Side-chain replacements in an antibody Fv modelled against a DUF2190 family protein

The target was a DUF2190 family protein from Micrococcales, and the sequence used may represent a single domain of it. The site lay mainly on loops, with tyrosines from neighbouring strands alongside. None of the binders described here was made or assayed, and all structures and effects on binding are predictions.

Target sequence: MAGQNVIVALSISPQVLLSQQLAITEAALYTVPAATSVKIAQGTLCNVTSAPVVVYLSIVKAGGTMGDGTHRVISGYSLLANDTLSLRDYLGGAMLGPGDFIAGYSSTATAVDLVISGTVHA

Starting Fv: VH: EVQLVESGGGLVQPGGSLRLSCAASEFTISSYIMSWVRQAPGKGLEWVSVIYPGGDTHYADSVKGRFTISRDSSKNTLYLQMNSLRAEDTAVYYCARVLDDFYFDYWGQGTLVTVSS VL: DIQMTQPPSPLFASVGDRVTITCRASQSISYELAWYQQKPGKAPKLLIYKASTLASGVPSRFSGSGSETEFTLTISSLQPDDFATYYCQQAYQLPITFGQGTKVEIK

Computed backbone of the complex, before any changes:
């Protein structure tokens, strides 16, 4: 297809982008695939334990460094026992391009579930 | 082979300061989580501090505010600045590389710090 | 903080014995546990991580089991090289904590 002015049916796929527990060490949790973009719709952090857990979450541009204490969306939030934090006001509507990634961790292993949903535009 | 070589230990009076160094070879320290772990004479192991690849740090409560972990990527060297030293800080100090999920896969030989009047 | 408890030292054994060392956590740590071997004057060496995964280069006579609060390290047939102190370590929660060690000595 020549040029962006030609109307082409784009693939727009609503989906769960990630659903996993946070580790005790910071890790890249979701990386936007090549030749795609992503719009985050919403997400949750859920403490599935009976004690408070401290959480960290970042959005990092492609080629950026995680674990440097920058790019934070959430930095050291104490998520109470059996409580859920909505991410809609923090992440909702965020636009991620190819290679951009979400990173995060928590102070306790197997304690915090992260679910993020959005649309993938290919 | 991966090597970690600590230095800078010695005898110091209470309230004094020391800086420990840990030279790494065969890997880039700024790409790994690096940690200090200490062992008092005849005692068990105690985690001291950690630095993440991006520079975030965490400390054990017993040293928080007195010790500072850092690194110099150009020298591939990890540091521990120890201030306001106390007798209970007497230990062999090991630097260690963290394998995923806080398991320590490589350790240096250790350097002895003695805090005594 | 999570307290890790190992049985009193020393544990006396002979070459060829099956040796079992236990480690108890003060709360559930799932399977986030490591075992280390330390010989006098030497740094610790990682033996097992994630409760049961053998580290690279560790002899198959070493094995780990358990979950939640109770964990064991087993040496199926003790060799002369295995007389050492063994530490457990939880990787579940900051701050990271170790057991006080179990020394295996010749009987």
């Amino acid at each position: 297809m020549a040029g962006q002015n030609v109307i082409v049916a784009l693939s727009i796929s609503p989906q769960v982008l990630l659903s996993q527990q946070l580790a005790i060490t910071e890790a890249a949790l979701y990386t936007v695939p090549a030749a795609t973009s992503v719009k985050i719709a919403q997400g949750t952090l859920c403490n599935v334990t009976s004690a408070p857990v401290v959480v960290y979450l970042s959005i990092v541009k492609a080629g950026g460094t995680m674990g440097d204490g920058t790019h934070r969306v959430i930095s050291g939030y104490s998520l109470l026992a059996n409580d859920t934090l909505s991410l809609r006001d923090y992440l909702g509507g965020a636009m991620l391009g190819p290679g951009d990634f979400i990173a995060g961790y928590s102070s306790t292993a197997t304690a915090v579930d992260l679910v993020i949903s959005g649309t993938v535009h290919a | 082979e991966v090597q970690l070589v600590e230095s800078g230990g010695g005898l110091v009076q209470p309230g004094g300061s020391l800086r420990l160094s840990c030279a790494a070879s065969e890997f880039t320290i700024s790409s790994y989580i690096m940690s200090w772990v200490r062992q008092a004479p005849g005692k068990g192991l105690e985690w001291v501090s950690v630095i993440y690849p991006g520079g975030d740090t965490h400390y054990a409560d017993s040293v928080k505010g007195r010790f500072t972990i850092s690194r110099d990527s150009s020298k591939n060297t990890l540091y521990l600045q120890m201030n306001s030293l106390r007798a209970e800080d007497t230990a062999v100090y090991y630097c260690a590389r963290v394998l995923d999920d806080f398991y320590f896969d490589y350790w240096g030989q250790g350097t002895l710090v003695t805090v005594s009047s | 903080d999570i307290q890790m408890t190992q049985p009193p030292s020393p544990l006396f054994a002979s070459v060829g014995d099956r040796v079992t060392i236990t480690c108890r956590a003060s709360q559930s740590i799932s399977y986030e546990l490591a075992w280390y071997q330390q010989k006098p004057g030497k740094a610790p060496k990682l033996l097992i991580y994630k409760a049961s995964t053998l580290a690279s280069g560790v002899p198959s006579r070493f094995s780990g089991s358990g979950s939640e609060t109770e964990f064991t390290l087993t040496i199926s047939s003790l060799q002369p090289d295995d007389f050492a102190t063994y530490y457990c370590q939880q990787a579940y929660q900051l701050p990271i904590t170790f057991g006080q060690g179990t020394k295996v000595e010749i009987k």

Residues are numbered sequentially along each chain, without an antibody numbering scheme. Binder residues are marked VH or VL, and unmarked residues belong to the target. In the starting model, VH faced Ile24, Thr25, Gly67, Arg72 and Tyr105, while VL lay along the loop from Ser107 to Ala109 and also reached Ile24. Each candidate was built from the current lead, initially the starting Fv, and compared with it.

The first candidate carried VH Pro53→Lys in CDR-H2, where the proline only grazed target Gly67. The replacement was predicted to tighten the binder's hold on the target, and the candidate became the lead. The lysine itself made only marginal contact with Met66, but new hydrogen bonds joined the backbones of VH Gly54 and target Asp68, and the backbone of VH Asp100 to Thr25. The benefit may therefore have been indirect, with removal of the rigid proline letting the loop settle against the target.

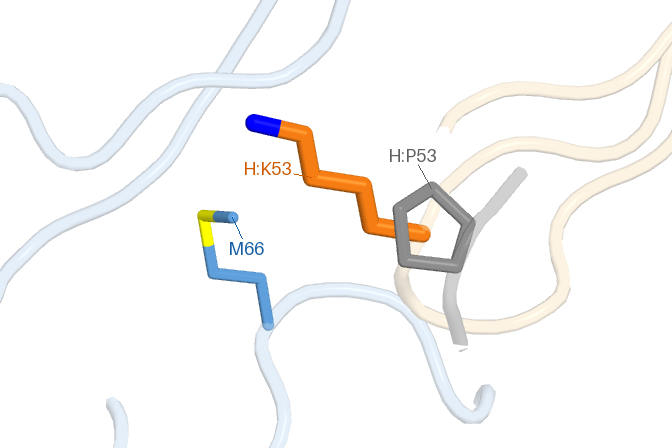
VH Pro53→Lys beside target Met66, with the old side chain in gray, the new one in orange and target residues in blue. Each close-up shows one of several predicted models, with close polar atoms joined by dashes; the discussion ignores those that don't recur across predictions.

VL Glu32→Phe altered a CDR-L1 residue that packed against target Ala109. It strengthened predicted binding and was carried forward. The phenylalanine kept that contact and extended it to Thr110. An aromatic ring probably suited the methyl groups of these small residues better than a carboxylate, which is costly to shield from water.

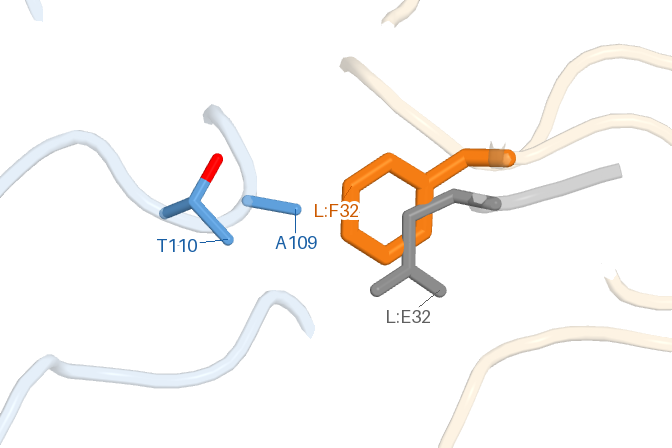
VL Glu32→Phe with target Ala109 and Thr110.

In CDR-L3, VL Gln93→Met replaced a side chain that hydrogen-bonded to target Thr108. Carrying it, the binder was expected to bind about as well as the current lead, which was retained. Methionine packed against Thr108 instead. Threonine offers both a hydroxyl and a methyl group, so one kind of contact may simply have compensated for the other.

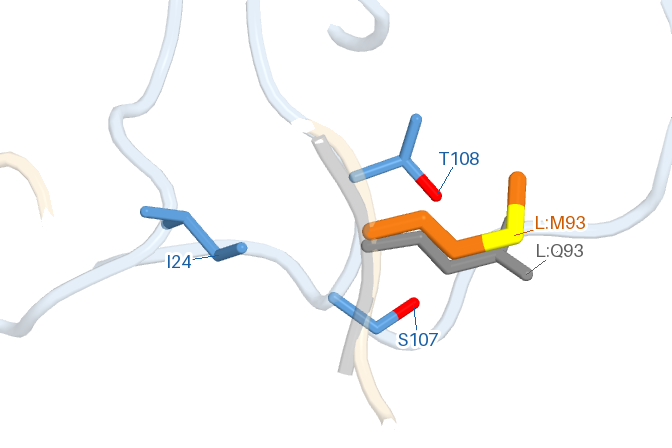
VL Gln93→Met with target Ile24, Ser107 and Thr108.

The adjacent leucine, changed in VL Leu94→Ile, rested on target Ile24 and formed a backbone-to-backbone hydrogen bond with Ser107. The modelled hold on the target stayed much as it was, and leucine was kept. Isoleucine reproduced both interactions, suggesting that the branching of this aliphatic side chain mattered little.

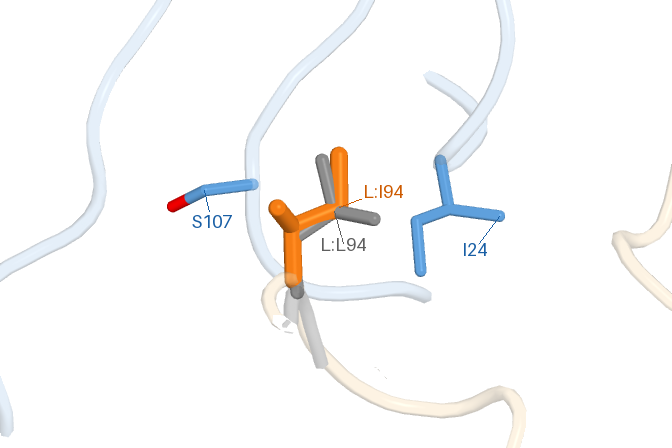
VL Leu94→Ile with target Ile24 and Ser107.

VL Phe32→Asn exchanged the ring that covered target Ala109 and Thr110 for a small amide. This weakened predicted binding and was not adopted. Asparagine hydrogen-bonded to Thr110, and VL Tyr31 came to pack on the same residue, but the packing at position 32 was lost, as was a more distant contact between VH His58 and target Tyr56. Since phenylalanine outperformed both glutamate and asparagine, broad nonpolar coverage appeared to be worth more here than a polar group.

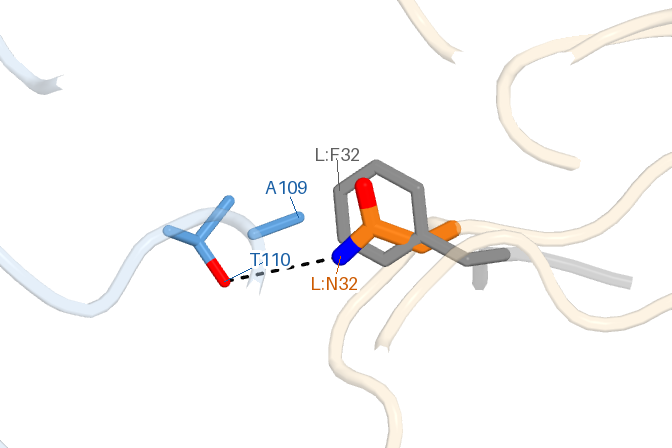
VL Phe32→Asn with target Ala109 and Thr110.

VL Ala91→Asn concerned a CDR-L3 residue at the fringe of target Ile24 and Ala109. The resulting binder was predicted to be much like the current lead in strength, so alanine remained. Asparagine was similarly peripheral, and its amide apparently found no partner on the target.

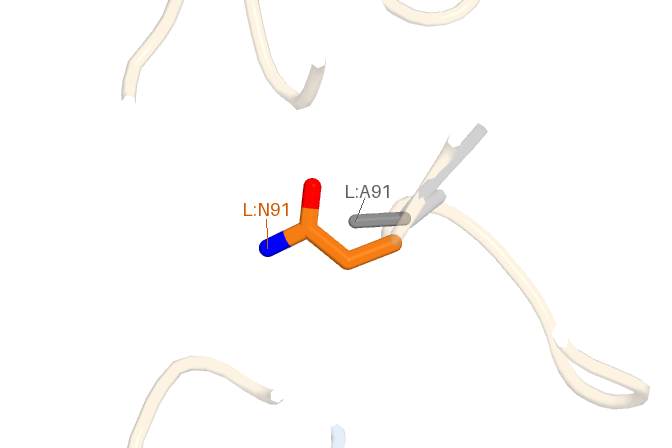
VL Ala91→Asn, with no target residue close enough to be drawn.

VL Tyr92→Phe removed the hydroxyl from a residue that packed against target Thr108 and Ala109 and shared a backbone hydrogen bond with Ala109. The computed hold on the target was essentially unaltered, and the lead did not change. Phenylalanine preserved all of these interactions, implying that the hydroxyl contributed little.

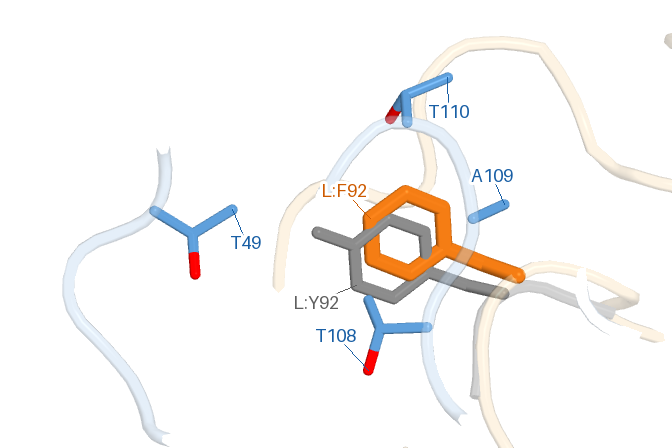
VL Tyr92→Phe with target Thr49, Thr108, Ala109 and Thr110.

VH Ile33→Glu placed an acid in CDR-H1, where isoleucine had packed against target Thr25. It strengthened predicted binding, and this candidate became the lead. Glutamate still packed on Thr25 and added a hydrogen bond to the backbone of Glu26, although it lay close to that residue's like charge. CDR-H2 also engaged further: VH Lys53 hydrogen-bonded to the Glu26 backbone, its own backbone paired with that of Gly67, and the VH Gly54 backbone bonded to Glu26. VH Asp56 was no longer near the Glu26 charge, while the bond from VH Asp100 to Thr25 disappeared. The new network around Glu26 probably outweighed the repulsion, perhaps helped by the positive charge of VH Lys53.

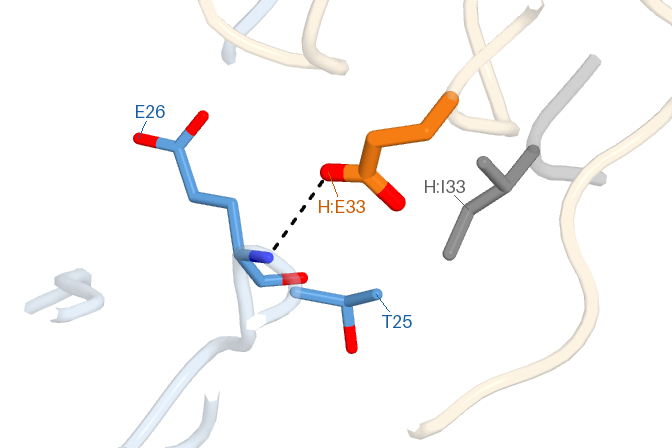
VH Ile33→Glu with target Thr25 and Glu26.

VL Ala91→Phe introduced a much larger side chain where alanine only brushed target Ile24 and Ala109. With it, the binder was expected to be neither appreciably stronger nor weaker than the current lead, and it was set aside. Even the ring scarcely reached those residues, and elsewhere a backbone hydrogen bond to Thr25 merely shifted from VH Asp101 to VH Asp100. Together with the asparagine result, this suggested that position 91 was poorly placed to engage the target.

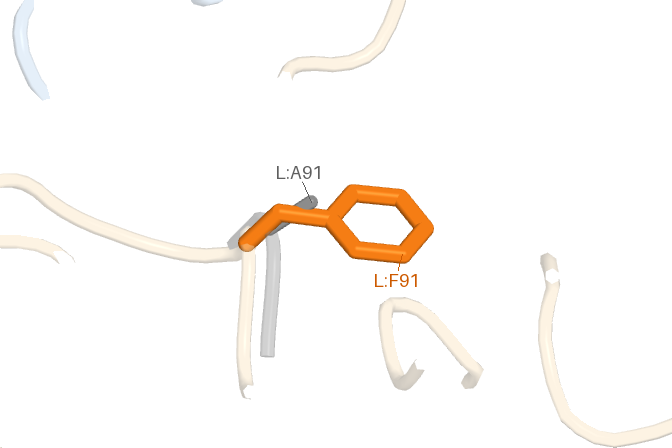
VL Ala91→Phe, with no target residue near enough to appear.

VH Glu33→Val replaced the glutamate that packed on target Thr25 and bonded to the Glu26 backbone. The predicted hold was looser than that of the current lead, so glutamate stayed. Valine kept the packing and removed the like-charge pairing, but neither it nor VH Lys53 bonded to the Glu26 backbone. The bond to Thr25 again moved from VH Asp101 to VH Asp100. Both valine and isoleucine thus fell short of glutamate, probably because a purely aliphatic side chain could not support the polar network.

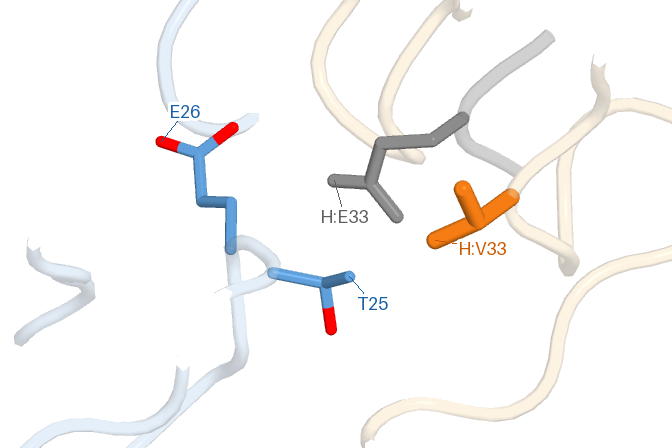
VH Glu33→Val with target Thr25 and Glu26.

VH Tyr52→Glu changed a CDR-H2 residue that hydrogen-bonded to the backbone of target Ile24 and packed against Thr25 and Tyr105. It greatly weakened predicted binding and was not carried forward. The new glutamate still touched Tyr105 and bonded to the Glu26 backbone, but lost the Ile24 and Thr25 contacts. VH Glu33 no longer engaged Glu26, and VH Asp101 traded its bond to Thr25 for packing on Ile24. The shorter side chain seemed unable to span the site as tyrosine had, and an additional acid may have displaced VH Glu33 from its partner.

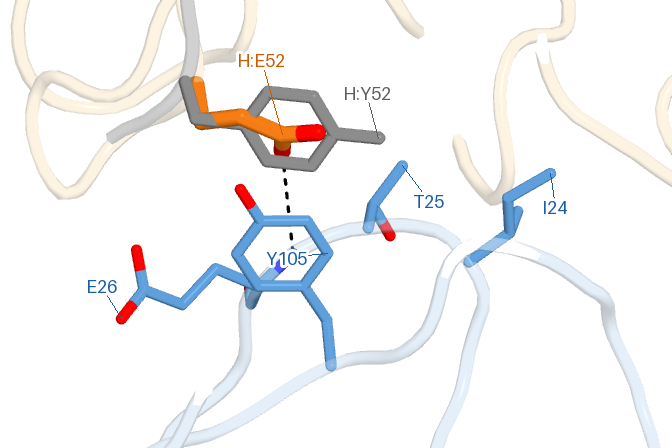
VH Tyr52→Glu with target Ile24, Thr25, Glu26 and Tyr105.

VL Tyr92→Thr put a small, branched residue in place of the ring lying on target Thr108 and Ala109. The binder carrying it was predicted to be weaker than the current lead, and tyrosine was retained. The backbone bond to Ala109 survived, but the packing vanished, along with the hydrogen bond from VL Gln93 to Thr108. Given that phenylalanine had been tolerated, the ring was the likely source of this side chain's contribution, and it may also have steadied its neighbour.

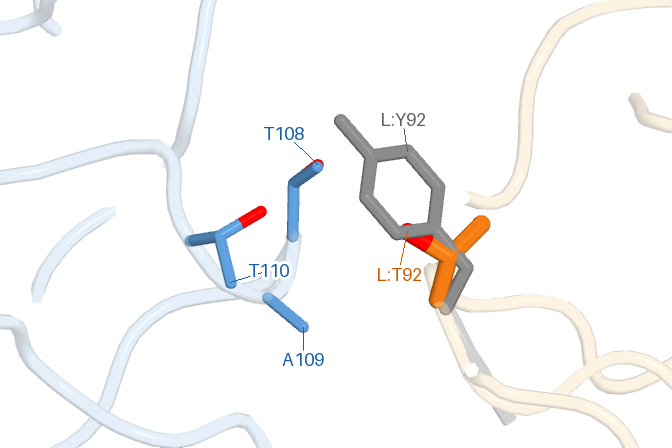
VL Tyr92→Thr with target Thr108, Ala109 and Thr110.

VH Phe102→Tyr added a hydroxyl to the CDR-H3 ring that packed against target Ile24 and Thr25. The modelled hold remained about the same, and phenylalanine was kept. Tyrosine made the same contacts and no new hydrogen bond to the target, so the hydroxyl appeared to be accommodated without being used.

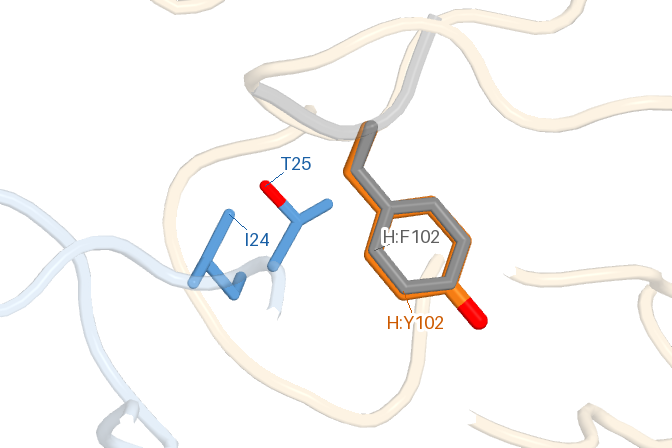
VH Phe102→Tyr with target Ile24 and Thr25.

VH Tyr52→Asn substituted a short, neutral amide for the tyrosine that bridged the Ile24 backbone, Thr25 and Tyr105 of the target. It weakened predicted binding, and the lead stood. Asparagine hydrogen-bonded to Glu26 and Tyr105 and still packed on the latter, yet it did not reach Ile24 or Thr25. VH Lys53 lost its bond to the Glu26 backbone, and VH Glu33 was no longer close to the Glu26 charge. Both replacements at position 52 abandoned the same tyrosine contacts, which probably explained their shared penalty, and the added negative charge may account for the larger loss with glutamate.

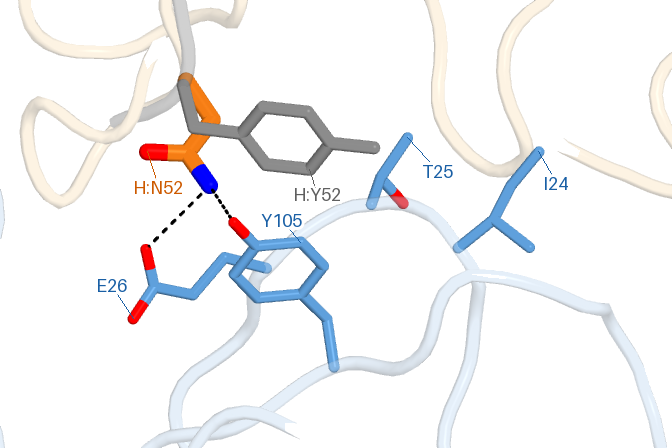
VH Tyr52→Asn with target Ile24, Thr25, Glu26 and Tyr105.

The best design overall combined VH Ile33→Glu/VH Pro53→Lys/VL Glu32→Phe. It was predicted to bind far better than the starting Fv, and its interface was modelled with confidence.

Final Fv: VH: EVQLVESGGGLVQPGGSLRLSCAASEFTISSYEMSWVRQAPGKGLEWVSVIYKGGDTHYADSVKGRFTISRDSSKNTLYLQMNSLRAEDTAVYYCARVLDDFYFDYWGQGTLVTVSS VL: DIQMTQPPSPLFASVGDRVTITCRASQSISYFLAWYQQKPGKAPKLLIYKASTLASGVPSRFSGSGSETEFTLTISSLQPDDFATYYCQQAYQLPITFGQGTKVEIK

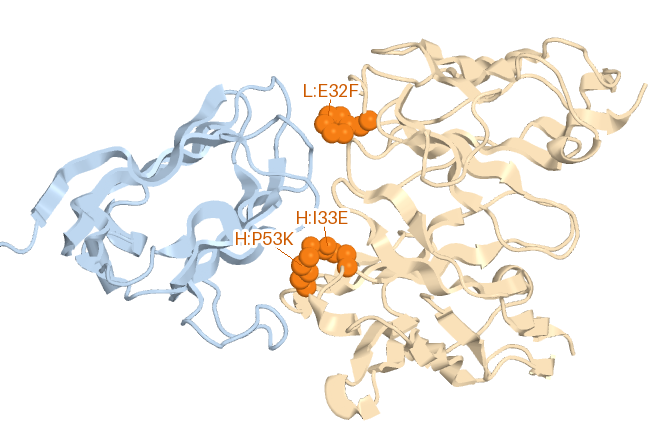
The whole final complex, with the target in pale blue, the binder in pale orange and the side chains that differ from the start as orange spheres.

Against this target, the predictions favored aromatic packing on the small loop residues, combined with hydrogen bonds to exposed backbone. On the VH side, they favored tyrosine at position 52 to span Ile24, Thr25 and Tyr105, glutamate at 33 and lysine at 53 to engage the Glu26 backbone, and either phenylalanine or tyrosine at 102 over Ile24 and Thr25. VH Asp56 formed a salt bridge with Arg72 and, with VH His58, contacted target Tyr56 and Tyr105, although neither binder position was varied. On the VL side, the models favored phenylalanine at 32 and an aromatic ring at 92 to cover Thr108 to Thr110. Leucine or isoleucine served at VL 94 and glutamine or methionine at VL 93, while the replacements at VL 91 made little difference. The choices predicted to be unfavorable were a short polar or, especially, an acidic side chain at VH 52, proline at VH 53, aliphatic residues at VH 33, and polar residues in place of the rings at VL 32 and VL 92, even where these formed hydrogen bonds of their own.